Interviewer: The binder covers an exposed strand and a neighbouring short helix on a Bacteroidota 2Fe-2S iron-sulfur cluster binding domain-containing protein.

The target is MSTVYKLTLVNDKKGLNLTIDVADGTSILNAAADADVTLPFLCRTGDCSSCVCKLSSGSVRHTPQTVLSETELNEGYMLACSAYITSDSVISTHKEKELAKYRKGI

The starting minibinder is SNAMRDLMRFGEELERHGIKFKRVNLEIRREDGEIVYVIRAEMEDGETKVHVKRGRRATAREALAEFLRELLRQQ

Predicted complex (target, then binder):
């Protein structure tokens, strides 16, 4: 029996508030695509910040990466292409610009 | 403090179950009248595992217990 989690994707500016079922082992990026939600991406390998999202509640595992700093990971930022939910979770999407502002201190 | 003791116990429980980690971090924030706990474990293999619990009456003990349960289930 495969484990299935509820993933809620939220972005108020994009009008996104959708809850989907995600099988264990499916990345956030692919889970969204399977539900016809195209999240930003460029590399799909964890080497860029185009797919940045933020964990609002729940749990995630993230494969090794060097794009996000420890401080940014502590804030809940993650790369959708390299992140996998491990419980029912709520994730804010399209966070690349927010991250850029965070890095500038504004 | 109680949160520090709870974090130390969390680390001991991980070790007891053979879960090897490099670092565990607990961040506590206030957002919109709620307390938010972000617990991050950097595993020896470089994978990062994160749990977020929020609520007006959320506690570190509850957040850590939930995260531990998740980590044990993933074994």
């Amino acid at each position: 029996m495969s484990t299935v989690y509820k993933l809620t994707l939220v972005n108020d500016k994009k009008g996104l508030n959708l809850t989907i079922d995600v099988a264990d082992g499916t990345s956030i990026l692919n889970a969204a695509a399977d539900a016809d939600v195209t999240l930003p991406f460029l590399c799909r390998t964890g080497d860029c910040s185009s797919c940045v999202c933020k964990l609002s509640s729940g749990s995630v595992r993230h494969t090794p990466q060097t794009v996000l700093s420890e401080t940014e990971l502590n804030e809940g930022y993650m790369l959708a292409c390299s992140a996998y939910i491990t419980s029912d979770s709520v994730i804010s999407t399209h966070k690349e610009k927010e991250l850029a502002k965070y890095r500038k201190g504004i | 403090s109680n949160a520090m003791r709870d974090l130390m116990r969390f680390g001991e429980e991980l070790e007891r179950h053979g879960i090897k980690f490099k670092r565990v971090n607990l961040e506590i924030r206030r957002e919109d009248g709620e307390i938010v706990y972000v617990i991050r474990a950097e595993m020896e293999d470089g994978e990062t595992k994160v749990h977020v619990k929020r609520g007006r009456r959320a506690t570190a003990r509850e957040a850590l217990a939930e995260f531990l349960r998740e980590l044990l289930r993933q074994q």

How do they meet?

Designer: The binder's third strand pairs with the target backbone from Gly58 to His62, while its first two strands face the target helix around Glu70 and Asn74. All structures and binding effects here are computed, with no experimental test.

Interviewer: Binder Val52 rests against target Leu55, Ser56 and Ser57. Does V52R make a better binder?

Designer: No, a far worse one is predicted, with no reliable bound arrangement. Arginine is probably too long and polar for this spot.

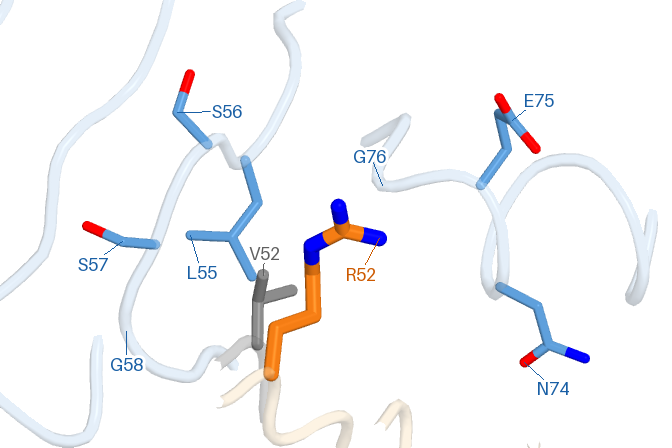
V52R near target Leu55, Ser56 and Ser57, with the old side chain gray, the new orange and target residues blue. These views use one predicted model apiece and draw its polar contacts as dashes; only those that persist from model to model count as bonds in the text.

Interviewer: Binder Arg29 and Glu47 form salt bridges with target Glu75 and Arg61, respectively. What does R29H/E47L do?

Designer: It severely impairs predicted binding, and the binder's placement becomes uncertain. Losing either charge pair could be responsible.

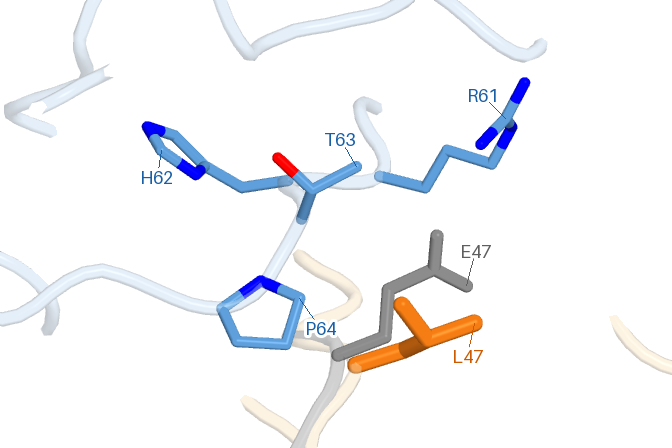
E47L overlaid on the earlier pose, near target Arg61.

Interviewer: The binder's own Glu70 grazes target Ser59, Thr86 and Ser87. Is E70W harmful or helpful?

Designer: Very harmful, according to the prediction. No convincing complex emerges, perhaps because the bulky indole lacks room.

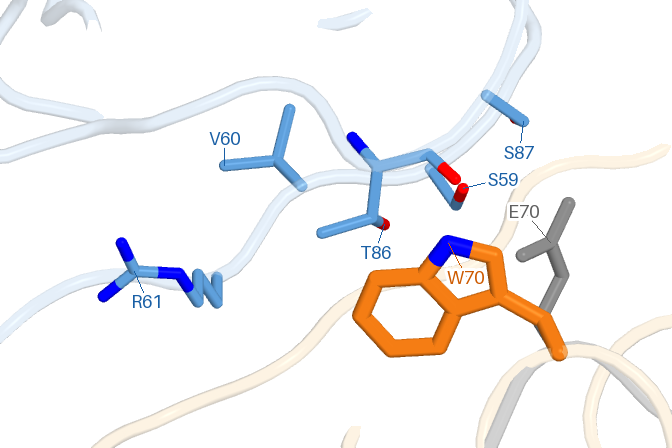
E70W overlaid on the earlier pose, near target Ser59, Thr86 and Ser87.

Interviewer: Binder Arg29 pairs with target Glu75, and binder His51 brushes target Gly58 and Ser59. Is R29L/H51Y tolerated?

Designer: No, predicted affinity falls sharply, leaving no dependable pose. This candidate alone cannot separate the two mutations.

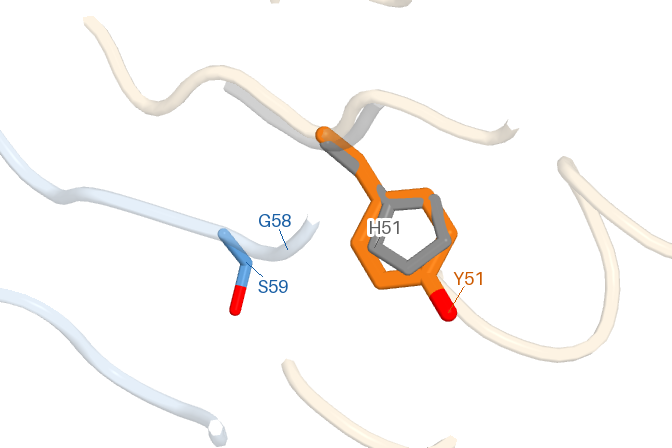
H51Y overlaid on the earlier pose, near target Gly58 and Ser59.

Interviewer: Take R29L alone, replacing that partner of target Glu75. Gain, loss, or no real change?

Designer: A large predicted loss, again without a clear placement. This mutation is enough by itself, probably because leucine cannot form the salt bridge.

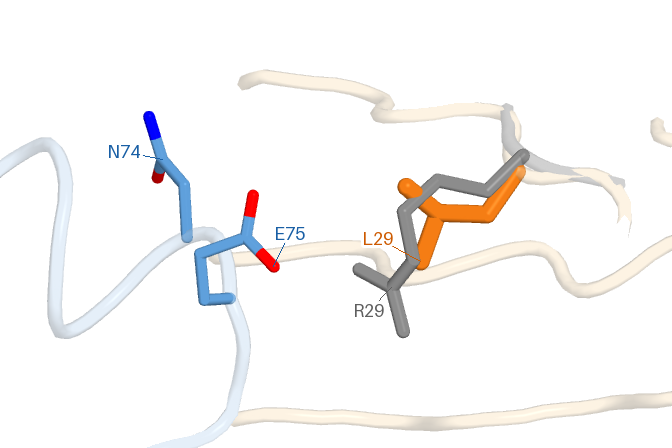
R29L overlaid on the earlier pose, near target Asn74 and Glu75.

Interviewer: Binder Val50 touches target Leu55 and shares a backbone hydrogen bond with target Val60. Does V50Y improve binding?

Designer: Yes, greatly, in the prediction, and it becomes the baseline. Tyrosine keeps those contacts, packs against target Val60 and Leu73, and hydrogen-bonds to the target backbone at Leu73 and Tyr77. Its ring seems to fill space between strand and helix that valine cannot reach.

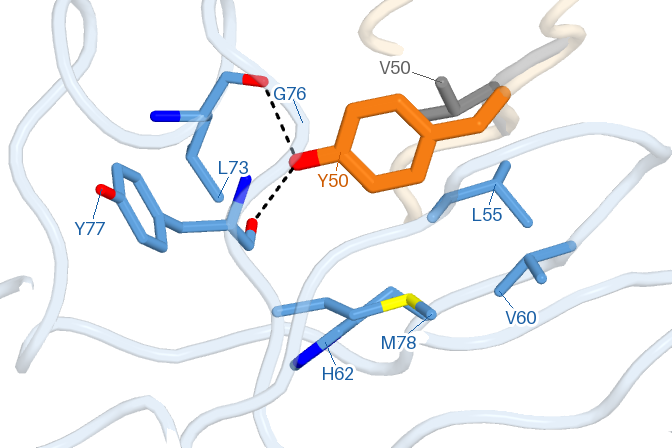
V50Y among target Leu55, Val60, Leu73 and Tyr77.

Interviewer: Binder Glu47 forms a salt bridge with target Arg61. Does E47T make a better binder?

Designer: No, a much worse one is expected, with no trustworthy pose. Short, neutral threonine presumably cannot replace the charge pair.

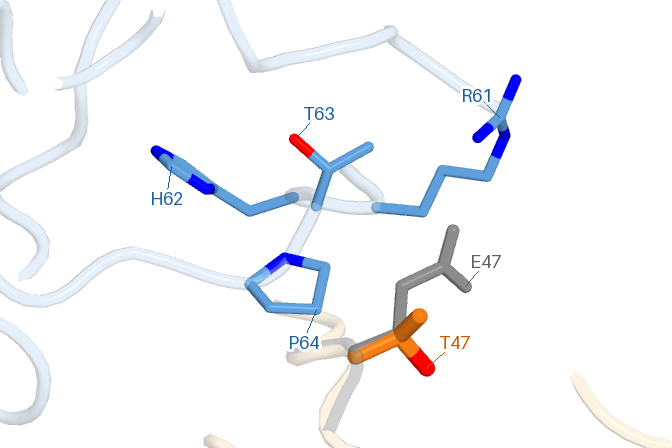
E47T overlaid on the earlier pose, near target Arg61.

Interviewer: Binder Arg40 engages target Glu70, Leu73 and Asn74, while binder Tyr50 lies between target Leu55 and Leu73. What does R40K/Y50T do?

Designer: It badly impairs modelled binding, and no clear complex forms. Lysine keeps the charge but has less hydrogen-bonding capacity, and threonine lacks the ring. Either could matter.

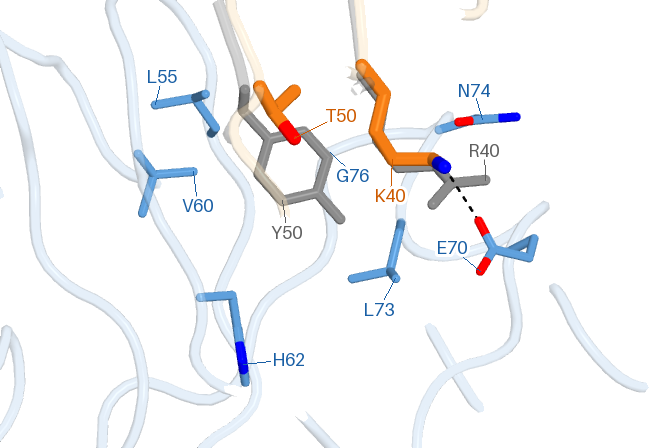
R40K/Y50T near target Leu55, Glu70, Leu73 and Asn74.

Interviewer: Binder Val38 now only skims target Asn74 through Gly76, and binder Arg54 hydrogen-bonds to target Ser56. Is V38N/R54Q harmful or helpful?

Designer: Very harmful, the prediction suggests. Asn38 bonds to the backbone of target Asn74, but Gln54 hardly reaches target Ser56, and binder Tyr50 loses its bond to target Leu73. Those losses may outweigh the gain.

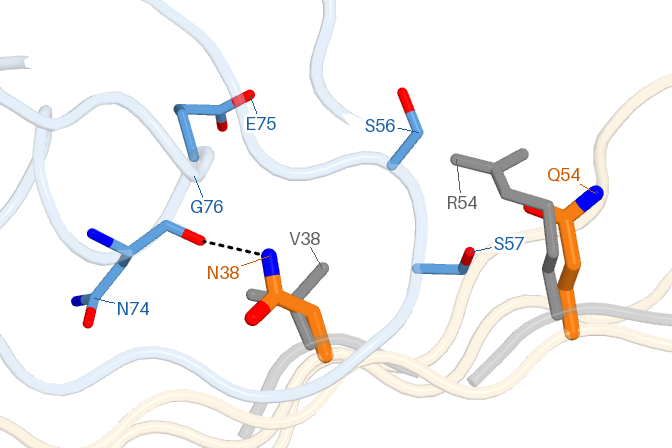
V38N/R54Q near target Ser56 and Asn74.

Interviewer: Binder Val38 has that same light contact, and binder Lys49 leans on target Arg61. Is V38H/K49Y tolerated?

Designer: Yes, predicted affinity even improves, and both mutations join the baseline. His38 makes only glancing contacts, Tyr49 lies against target Arg61, and binder Tyr50 gains contact with target His62. Swapping a positive charge for a ring beside arginine may help, though neither mutation is isolated.

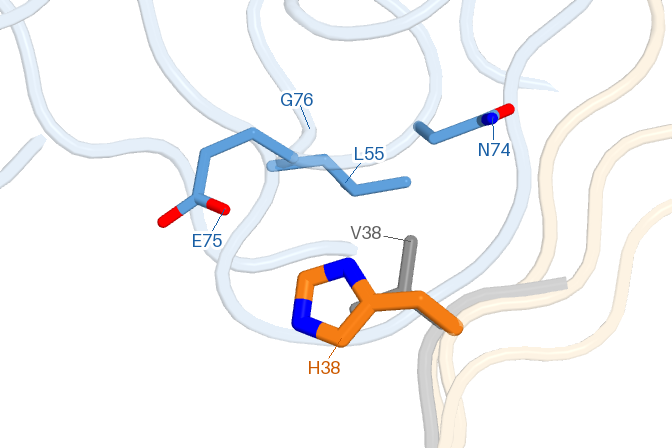
V38H near target Leu55, Asn74, Glu75 and Gly76.

Interviewer: Binder Tyr50 contacts target Leu55, Val60, His62 and Leu73, and binder Val52 covers target Leu55 through Ser57. With Y50I/V52W, gain, loss, or no real change?

Designer: A large computed loss. Ile50 keeps the backbone bond but loses the packing, while Trp52 touches the same residues as valine. The missing ring is a plausible cause.

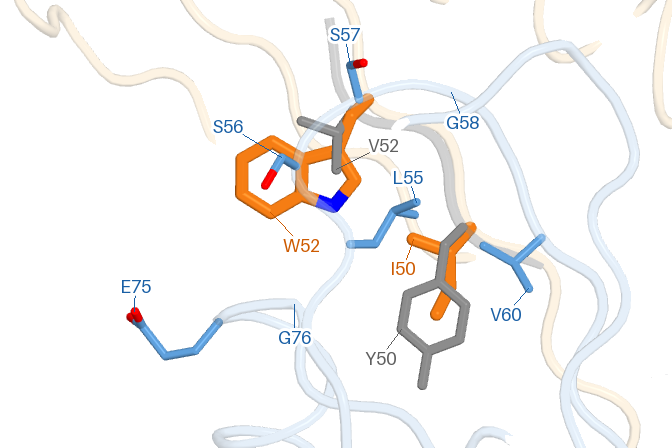
Y50I/V52W near target Leu55, Ser56, Ser57 and Val60.

Interviewer: Binder Arg40 has a salt bridge to target Glu70, and binder Gln74 touches target Thr86. Does R40D/Q74L improve binding?

Designer: No, predicted binding is far worse. Leu74 still meets target Thr86, but Asp40 merely rests against target Asn74. Replacing the bridge with an acid near an acidic helix probably hurts.

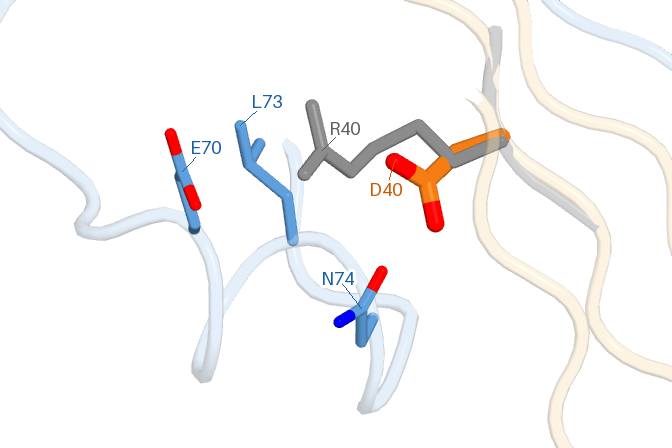
R40D near target Glu70, Leu73 and Asn74.

Interviewer: Binder Asn25 sits against target Asn74. Does N25D make a better binder?

Designer: No, a worse one is predicted. The contact persists, so packing doesn't explain it. The added negative charge may be unwelcome near target Glu70.

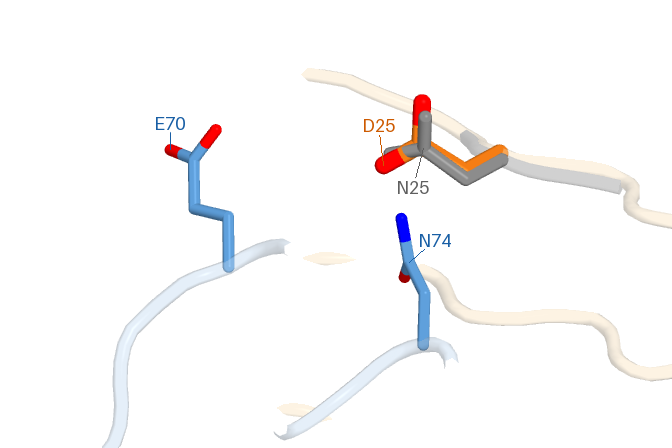
N25D near target Glu70 and Asn74.

Interviewer: Binder Asn25 touches target Asn74, and binder His51 now hydrogen-bonds to target Ser59. What does N25H/H51K do?

Designer: It strongly enhances predicted binding, and this candidate becomes the baseline. His25 and Lys51 pack against those same partners. Elsewhere, binder His38 bonds to the backbone of target Asn74, and binder Glu70 to target Ser59. The benefit may come from a better overall fit, and neither mutation can claim it alone.

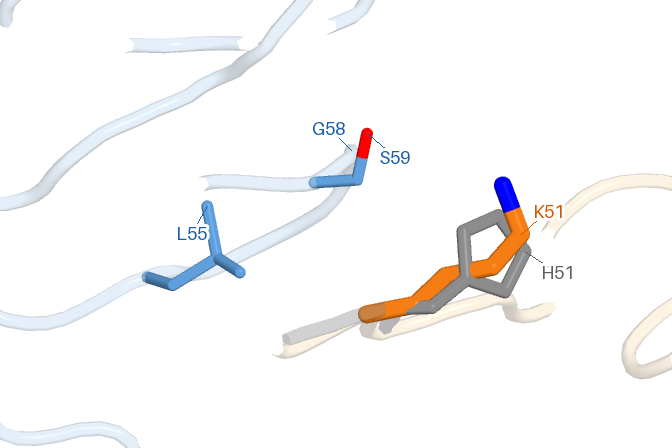
H51K near target Gly58 and Ser59.

Interviewer: Binder Tyr49 lies against target Arg61, and binder Tyr50 now bonds to the target backbone at Asn74 and Gly76. Is Y49A/Y50F harmful or helpful?

Designer: Neither, apparently: predicted binding is about the same, and the baseline stays. Ala49 scarcely reaches target Arg61, while Phe50 loses those bonds but still packs against target Leu55 and Gly76. The ring at 50 thus seems more important than its hydroxyl, and the ring at 49 looks dispensable.

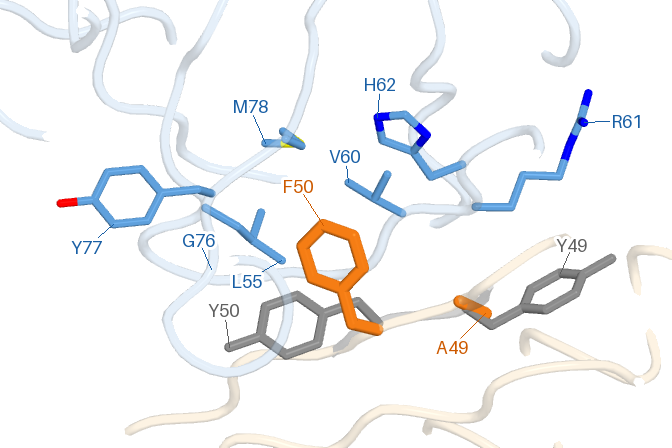
Y49A/Y50F near target Leu55, Arg61 and Gly76.

Interviewer: Binder Arg29 still pairs with target Glu75, and binder Val52 covers target Leu55 through Ser57. Is R29E/V52E tolerated?

Designer: No, predicted affinity drops. Glu29 faces the like charge of target Glu75, and Glu52 loses packing with target Leu55 and Ser57. Repulsion and lost nonpolar contact could both contribute.

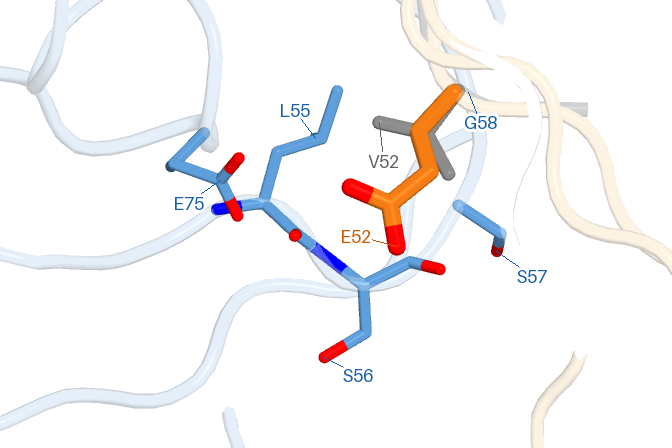
V52E near target Leu55, Ser56 and Ser57.

Interviewer: Binder His38 bonds to target Asn74, while binder Gln74 now bonds to target Asp24 and Arg61. With H38N/Q74L, gain, loss, or no real change?

Designer: A predicted loss. Asn38 preserves its bond, but Leu74 retains only packing against target Thr86, and binder Arg29 loses its salt bridge. The missing polar contacts are a likely cause.

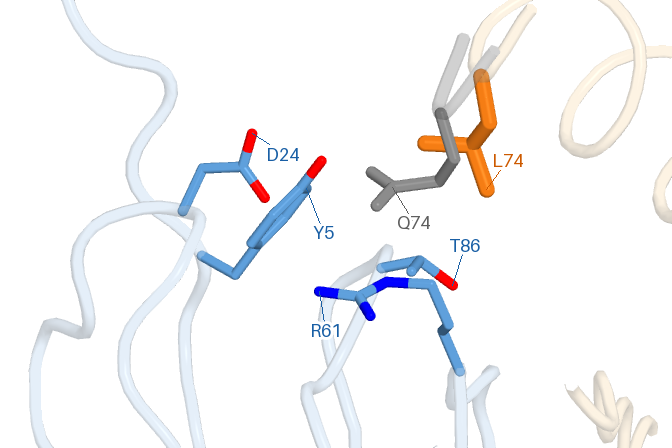
Q74L near target Tyr5, Asp24, Arg61 and Thr86.

Interviewer: Binder Thr48 pairs with and packs against target His62, and binder Tyr49 touches target Arg61. Does T48E/Y49I improve binding?

Designer: No, modelled binding is far worse. Glu48 keeps the backbone bond but shifts its packing to target Leu73, Ile49 still meets target Arg61, and binder Gln74 loses its bond to target Asp24. These modest changes don't readily explain so large a drop.

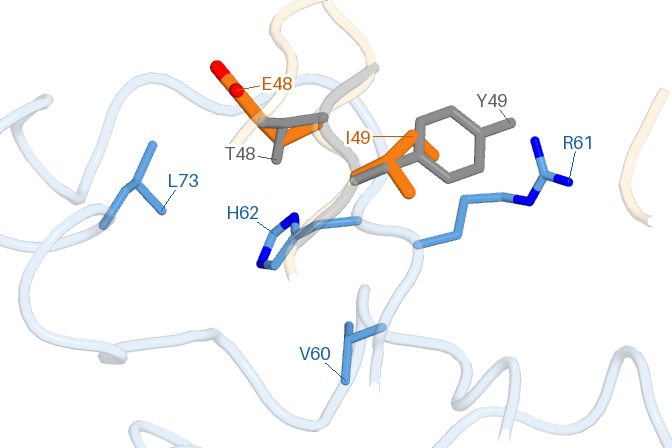
T48E/Y49I near target Arg61, His62 and Leu73.

Interviewer: Which candidate is best overall?

Designer: The one carrying N25H/V38H/K49Y/V50Y/H51K, predicted to bind far better than the starting design.

Its sequence is SNAMRDLMRFGEELERHGIKFKRVHLEIRREDGEIVYHIRAEMEDGETYYKVKRGRRATAREALAEFLRELLRQQ

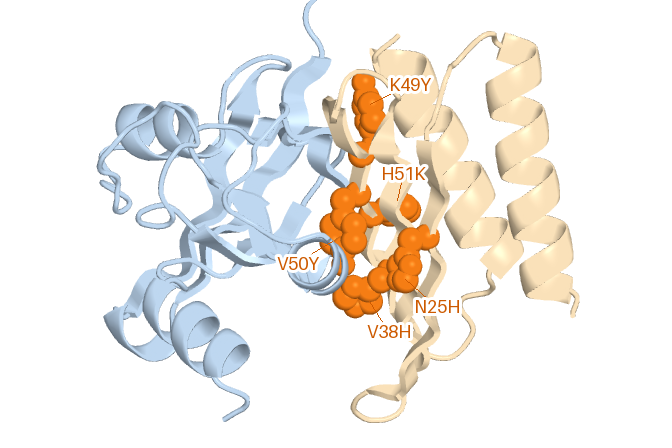
The final complex, with the target pale blue, the binder pale orange and mutated side chains as orange spheres.

Interviewer: What does this target want from a binder?

Designer: The predictions favor a strand paired to the target through binder positions 48, 50 and 52, with an aromatic ring at 50 and compact, nonpolar valine at 52. Around it they favor complementary charges: binder Arg29 and Arg40 facing target Glu75 and Glu70, and binder Glu47 facing target Arg61.

On the binder, His25 with Lys51 and His38 with Tyr49 are favored as pairs. Keeping Thr48, Arg54 and Gln74 also looks prudent, though that rests on combined mutations. The predictions disfavor breaking the salt bridges, adding acids opposite the target's acidic helix, and putting arginine at binder position 52 or tryptophan at 70.